Mutating an antibody Fv against a MerR-type helix-turn-helix protein

The target is an HTH merR-type domain-containing protein, possibly just one domain of it. Its site combines helices bearing arginines and hydrophobic side chains, an aspartate-rich loop and short strands.

Target sequence: MTAGTPLGRIDDDDYPAYTMGRAAEMLGTTPAFLRALGEARLITPLRSEGGHRRYSRYQLRIAARAREMVDQGTAIEAACRIIILEDQLEEAQRINEELRSGGAEASGDSSGSGRPAR

Starting Fv: VH: QVQLLESGGKLVKPGGSLRLSCAASGFTFSNSGMIWIRQAPGKGLEWISYINKSGSTTIYADSLMGRFTISRDNAKNSLYLQMNSLRTEDTAVYYCARPDGPSDSDPDTDDYSYHWGQGTLVTVSS VL: DIVMTQSPLSLPVTPGEPASISCRSSQSVTYSPYLKELEWYLQKPGQSPQLLIYLASYRASGVPDRFSGSGSGTDFTLKISRVEAEDAGVYYCMQIFQGPRTFGGGTKVEIK

Folding the sequences together gives this model.
């Protein structure tokens, strides 16, 4: 895991580039698997400019994590839940680290909000 | 259909400043992240900066040492690169590019394509 | 930043013969066995670079099947099964695994 950069310093590119068929091919899986990830609310395809269902590279990374777990015998619903919890844990740890390193800031900080949740 | 046109490259003395522009057409600019890439004469390609579709996230190559700023104006379909404290090693052709993904102008294909501008030359010399 | 190292720097090739270009990264650019986040580009003389291969092994639109990419982790290879005159130019690999993205130093393919 790359330290100091959420999502491994991926260039925050949510552009919906890959069709479901291409995404399934790249992941060595089927469209049915990708639909199951959507039903579990892990990832849902975005819409391209022309209205077509597409996946972003960020979403392919999430789907790849799920595929690895399923390949190792984890039920797909459990894999989705684990990934959601792992991401929540990483976020909680990041917030903890910011609070510890910014302890003096907490006493004097007027809102510095501008980091959108994804 | 997709067109990216860089402008603003010229001769500048070391220590000077220069702002490059990139005019975009043929796609919904506000839905795409954008990048700047440069190529010094006779040298290889160097990725230098990225900005996401809203402008809220920017990434820079460490080699820039904080001297450049990427920005965008989605109402004008324009991408910018503000370059300060220019050095002779910043002499290069500067390209803007649309990153990653199939062309939206052909929604039925799984083609993966990029678009690059033709480049604008910045020369930094005494 | 991830350093990308290409070899050879120059590759003279007789038309019709195969060519092979290597790219090594300073750390893994493979997010999973299925997502190898490495691209290959060709810059012909006087032109902007064009994408040849994405995600290590997938050919971009219009790229002939004589081009193939392979590799994993830190080691990647671009192969041209039978080089043609139009293949002359400088080939670059680029990692997209993390920002900032970084190019290899380039491999100049010359037709003898």
């Amino acid at each position: 895991m790359t330290a100091g950069t959420p999502l491994g310093r991926i260039d925050d590119d949510d552009y919906p580039a890959y069709t479901m068929g291409r995404a399934a091919e790249m992941l060595g899986t089927t469209p049915a698997f990708l639909r199951a990830l959507g039903e579990a609310r892990l990832i849902t395809p975005l819409r391209s400019e022309g209205g077509h269902r597409r996946y972003s590279r960020y979403q392919l990374r999430i789907a790849a994590r799920a595929r690895e777990m399923v390949d190792q015998g984890t039920a797909i619903e459990a894999a989705c839940r684990i990934i959601i919890l792992e991401d929540q844990l990483e976020e909680a740890q990041r917030i903890n680290e910011e609070l510890r390193s910014g302890g003096a800031e907490a006493s004097g900080d007027s809102s510095g909000s501008g980091r959108p949740a994804r | 259909q997709v067109q990216l046109l860089e402008s603003g490259g010229k001769l500048v003395k070391p220590g000077g400043s220069l702002r490059l522009s990139c005019a975009a057409s043929g796609f919904t600019f506000s839905n795409s992240g954008m990048i700047w890439i440069r190529q010094a004469p006779g040298k290889g390609l160097e990725w230098i900066s990225y900005i996401n579709k809203s402008g809220s996230t920017t990434i820079y190559a460490d080699s820039l040492m904080g001297r450049f700023t990427i920005s965008r104006d989605n109402a004008k379909n324009s991408l910018y690169l503000q370059m300060n404290s220019l050095r002779t090693e910043d002499t290069a052709v500067y390209y803007c590019a649309r990153p990653d993904g199939p062309s939206d102008s052909d929604p039925d294909t799984d083609d993966y394509s990029y678009h690059w501008g033709q480049g604008t030359l910045v020369t930094v010399s005494s | 930043d991830i350093v990308m190292t290409q070899s050879p720097l120059s590759l003279p090739v007789t038309p019709g013969e195969p060519a092979s270009i290597s790219c090594r990264s300073s750390q893994s650019v493979t997010y999973s066995p299925y997502l190898k986040e490495l691209e290959w580009y060709l810059q012909k003389p006087g032109q902007s670079p064009q994408l040849l291969i994405y995600l290590a092994s997938y050919r971009a639109s219009g790229v002939p099947d004589r081009f193939s990419g392979s590799g994993s982790g830190t080691d990647f290879t671009l192969k041209i099964s039978r080089v043609e005159a139009e293949d002359a130019g400088v080939y670059y690999c680029m990692q997209i695994f993390q920002g900032p993205r970084t190019f290899g130093g380039g491999t100049k393919v010359e037709i003898k």

All the structures and binding effects here come from computational prediction, and none was measured in a lab. Numbering is sequential along each chain. Binder residues carry VH or VL, and residues without a chain label are the target's. Each mutant is built on the current lead, initially the starting Fv.

According to the prediction, the mutant with VL Y58L and VL G99F binds worse than the current lead. VL Y58 normally rests against E25 and M26, while VL G99 hydrogen-bonds to R9, backbone to backbone. The mutant cannot be placed reliably, so losing one ring or crowding in another is only a possible explanation.

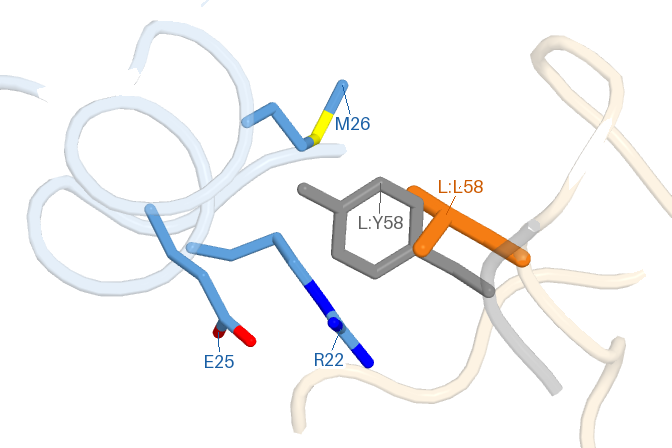
VL Y58L near target R22, E25 and M26, with the old side chain gray, the new one orange and target residues blue. In every panel, a dashed line is a polar contact in that particular model; the text counts only contacts that most of the models share.

If VL Y34N and VL E37R are made, binding is likely to be far poorer. In the lead, VL Y34 lies against L27 and R67, and VL E37 forms salt bridges with R57 and R61. No dependable pose emerges, but an arginine facing those arginines would plausibly be repelled, and asparagine offers less packing surface than tyrosine.

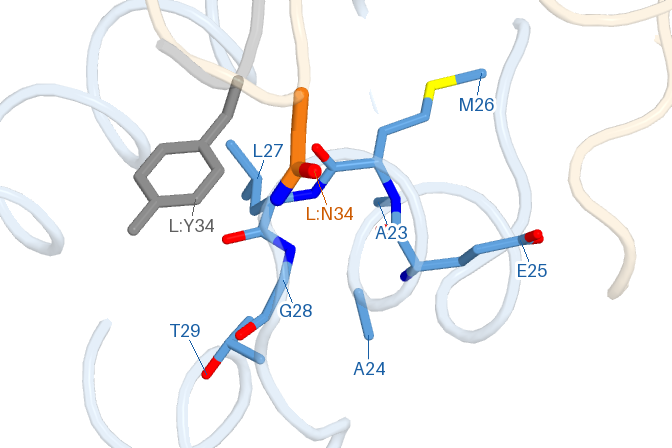
VL Y34N, overlaid on the earlier design's pose, with the target stretch from A23 to T29.

The mutant with VH P99R and VH T109V should bind more avidly than the current lead, by prediction. VH P99 only grazes D13, whereas the arginine reaches D14 and forms a salt bridge, a sensible match for this acidic loop. VH 109 stays peripheral, and VH D110 gains a salt bridge to R22. The mutations' contributions can't be separated, and both carry forward.

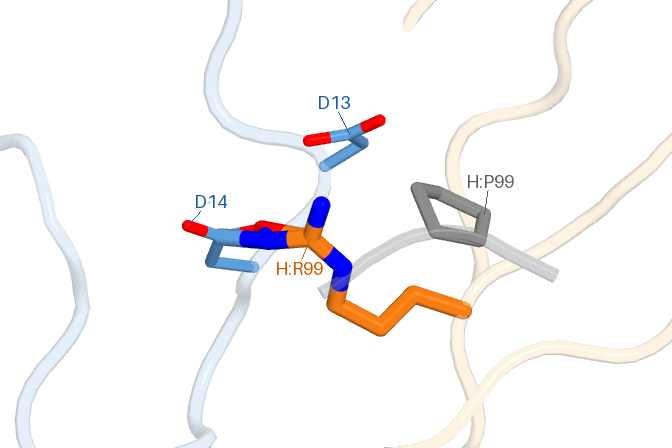
VH P99R with target D13 and D14.

Swapping in VH Y112I and VL P33G is predicted to make the Fv a stronger binder. Isoleucine keeps the tyrosine's contact with Y18 but gives up A17, and glycine loses the proline's faint touch on E68. That hardly explains a gain. Perhaps CDR-H3 settles better, since the backbones of VH D106 and VH V109 now hydrogen-bond to R54 and VH D111 meets Y15. Both mutations join the lead.

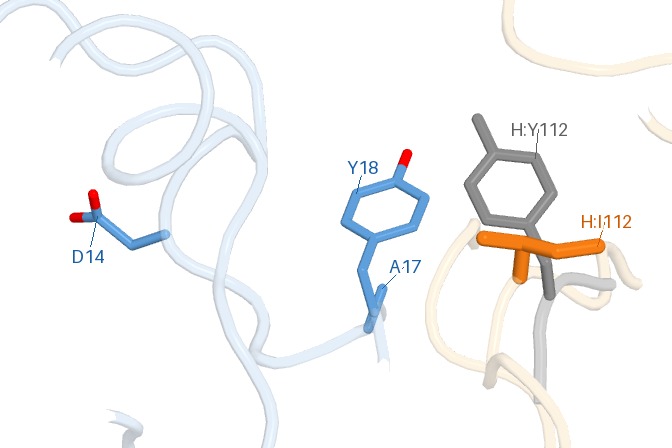
VH Y112I with target D14, A17 and Y18.

VL I96Q with VL G99K appears in the model to impair binding. Glutamine retains the backbone hydrogen bond to R57 but lacks isoleucine's packing against it. The lysine, replacing a glycine with no stable contact in this lead, merely brushes D11 and D12. The pose moves, VH D111 loses Y15 and A17, and the pair is dropped.

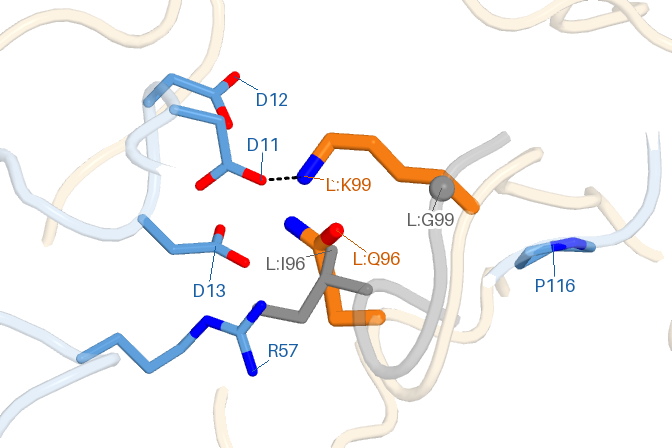
VL G99K and VL I96Q with target D11, D12, D13 and R57.

The prediction has the mutant with VH D110Y and VL F97Q binding worse than the current lead. VH D110 hydrogen-bonds to T19 and pairs with R22, whereas tyrosine just leans on A17 and Y18 in a shifted pose. VL 97 keeps its backbone bond to R61, so the missing carboxylate is a plausible, though unisolated, cause.

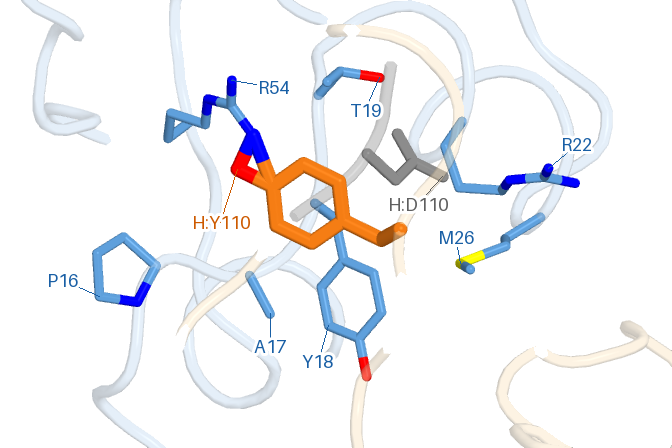
VH D110Y with target A17, Y18, T19 and R22.

With VH D111E and VL E37Q, binding is expected to be far poorer. VH D111 sits against Y15 and pairs its backbone with A17, a fit that a longer side chain might disturb. Glutamine at VL 37 removes the charge that complements R57 and R61. The mutant's pose is too uncertain to check either idea, but both mutants lacking this glutamate fare very badly.

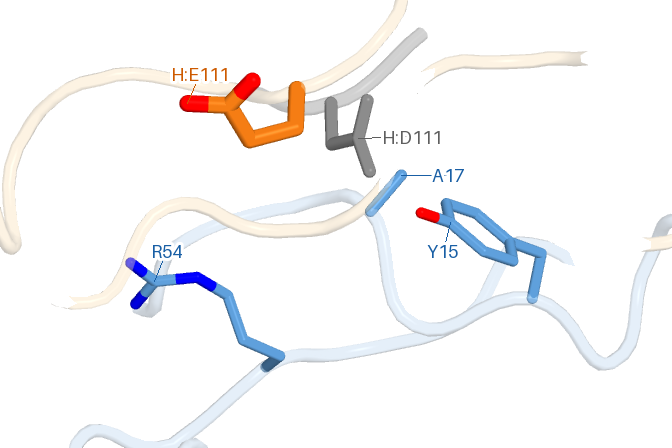
VH D111E with target Y15, A17 and R54.

The mutant with VH Y50E and VL Y54A is predicted to bind about as well as the current lead, which stays. Glutamate trades the tyrosine's contacts with D11 and D12 for packing on I10, with its charge close to D11's. Alanine gives up Y18, M26 and R22. The Fv shifts, bringing VH N31 onto Y15 and VH N52 and VH K53 onto D13, which may compensate.

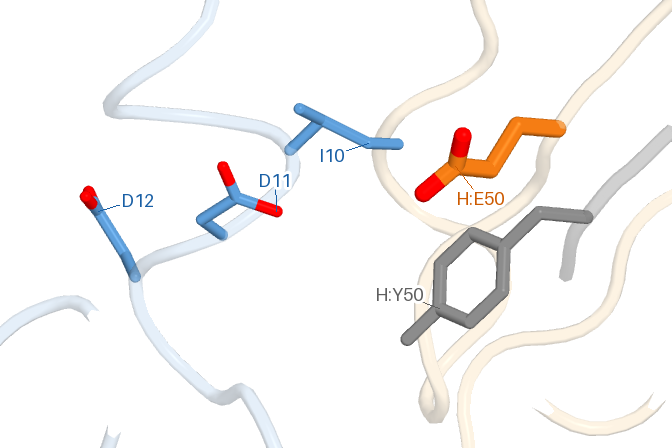
VH Y50E with target I10, D11 and D12.

Swapping in VH V109Y and VH I112Y leaves a weaker predicted binder. VH 109 loses its backbone bond to R54, and its new ring only skims T19 and R22. The restored VH Y112 adds A17 to its Y18 contact, but VH D110 loses a hydrogen bond to T19 and VH D111 lets go of Y15 and A17. Bulky neighbours may be displacing these aspartates.

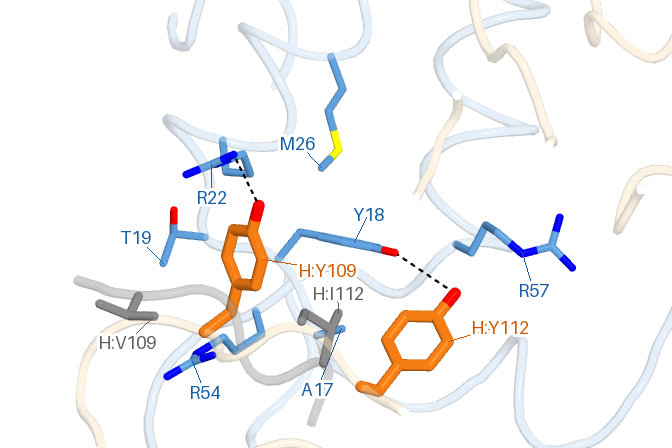
VH V109Y and VH I112Y with target A17, Y18, T19, R22 and R54.

VH D100G with VH D108H appears to improve modelled binding. Before and after, VH 100 scarcely reaches Y15 and VH 108 scarcely reaches T19, so direct contacts don't explain it. Elsewhere, VH T28 gains a hydrogen bond to E49, VH I59 meets R9, and the VH S103 backbone bonds to R54. Shedding negative charge near an acidic target loop may help, as may glycine's flexibility. This becomes the current lead.

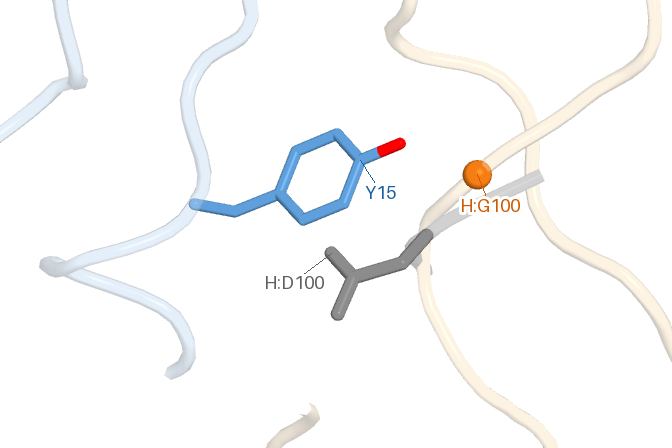
VH D100G with target Y15.

According to the prediction, the mutant with VH R99P and VH I112Y binds worse than the current lead. VH R99 by now lies against D12 and Y15, with a salt bridge to D12, and proline keeps none of this. Tyrosine at VH 112 only grazes Y18, where isoleucine packs properly. The pose shifts, and VH T28 loses E49.

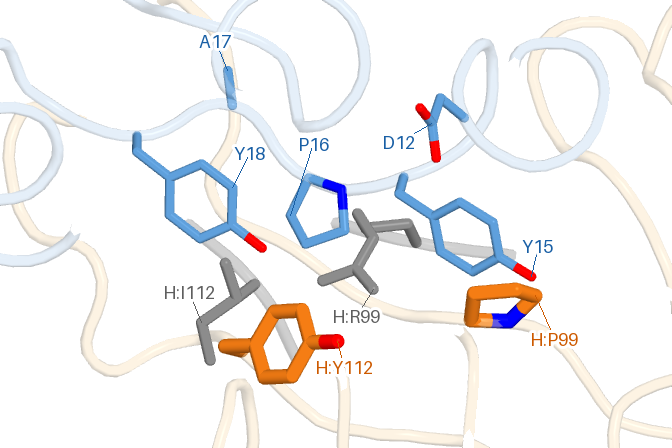
VH R99P and VH I112Y with target D12, Y15 and Y18.

If VH G101K and VL Y31L are made, predicted binding is far poorer. Lysine turns the glycine's marginal contact with Y15 into packing and adds a salt bridge to E49, while leucine keeps R61 and A64 but loses R65. The Fv moves, breaking hydrogen bonds from VH T28 to E49 and VH Y50 to D12. A new salt bridge is no guarantee when the surrounding interface rearranges.

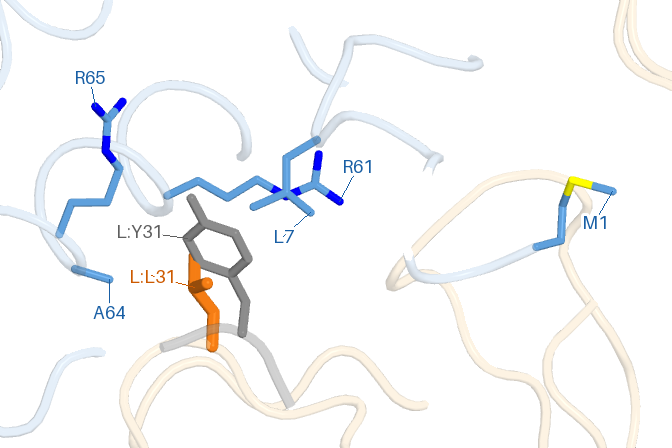
VL Y31L with target R61, A64 and R65.

The mutant with VH T28Y and VL S32N should, by the model, bind much as the current lead does. Tyrosine keeps the backbone bond to E49 and replaces threonine's side-chain bond with packing. Where serine rests on A64, asparagine hydrogen-bonds to the A64 backbone and E68 and touches R65. VH R98 also pairs with E49. These additions bring no clear gain, and neither mutation is kept.

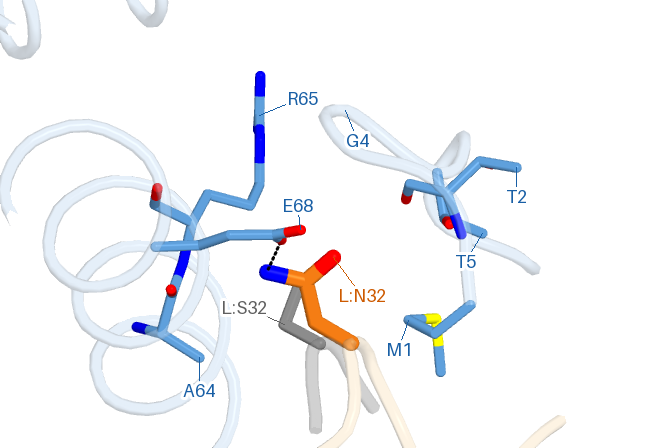
VL S32N with target A64, R65 and E68.

Swapping in VH V109T and VL F97L is expected to weaken the binder. Threonine preserves the backbone bond to R54, but VL 97 loses its own to R61, which bonds to the VL I96 backbone instead. VH T28 also loses E49, and VH R99 its salt bridge to D12, so the cost may be spread across the interface.

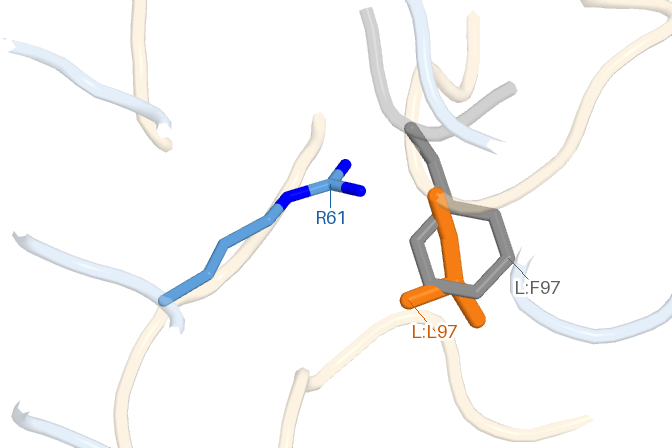
VL F97L with target R61.

VH R99P with VH D104S appears to impair computed binding. Proline again forfeits D12 and Y15, barely reaching D13. VH D104 hydrogen-bonds with S48, G50 and H52 and forms a salt bridge to R54, whereas the shorter, neutral serine holds no lasting contact. Either loss could account for the result.

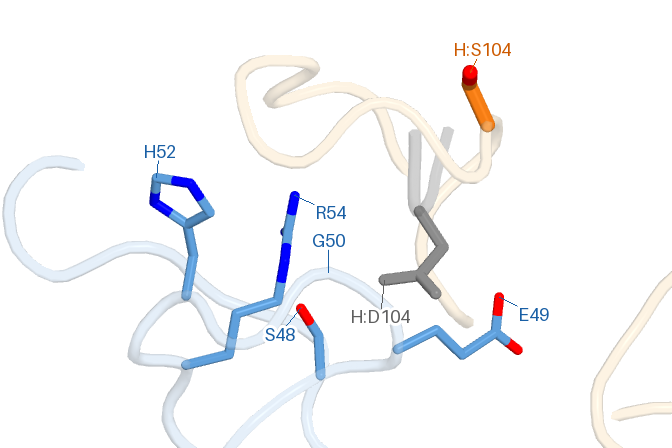
VH D104S with target S48, G50, H52 and R54.

The best design overall carries VH P99R, VH D100G, VH D108H, VH T109V, VH Y112I and VL P33G. It is predicted to bind far better than the starting Fv, with moderate confidence in the modelled interface.

Final Fv: VH: QVQLLESGGKLVKPGGSLRLSCAASGFTFSNSGMIWIRQAPGKGLEWISYINKSGSTTIYADSLMGRFTISRDNAKNSLYLQMNSLRTEDTAVYYCARRGGPSDSDPHVDDISYHWGQGTLVTVSS VL: DIVMTQSPLSLPVTPGEPASISCRSSQSVTYSGYLKELEWYLQKPGQSPQLLIYLASYRASGVPDRFSGSGSGTDFTLKISRVEAEDAGVYYCMQIFQGPRTFGGGTKVEIK

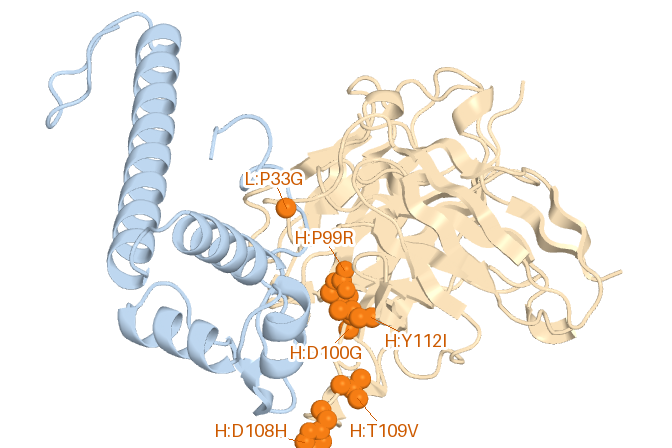
The final complex, with the target pale blue, the binder pale orange and side chains that differ from the start as orange spheres.

For this target, the predictions favor charges matched patch by patch, although paired mutations make every single-residue lesson an inference. Acids belong at VL 37, facing R57 and R61, at VH 104, facing R54, and at VH 110, facing T19 and R22. The acidic loop from D11 to D14 suits arginine at VH 99, supported by VH K53 and VL R101. The barely engaged aspartates at VH 100 and VH 108 can go.

Around those charges, the favored design lays VL Y31, VL Y34, VL L35, VL Y58 and VL I96 along the helices, keeps VL F97 by R61, and sets VH I112 on Y18, with CDR-H3 backbone bonds to A17 and R54. The predictions argue against neutralizing or reversing VL E37, returning VH 99 to proline, trimming the CDR-L1 tyrosines, or putting large side chains at VL 99, VH 101 or VH 109.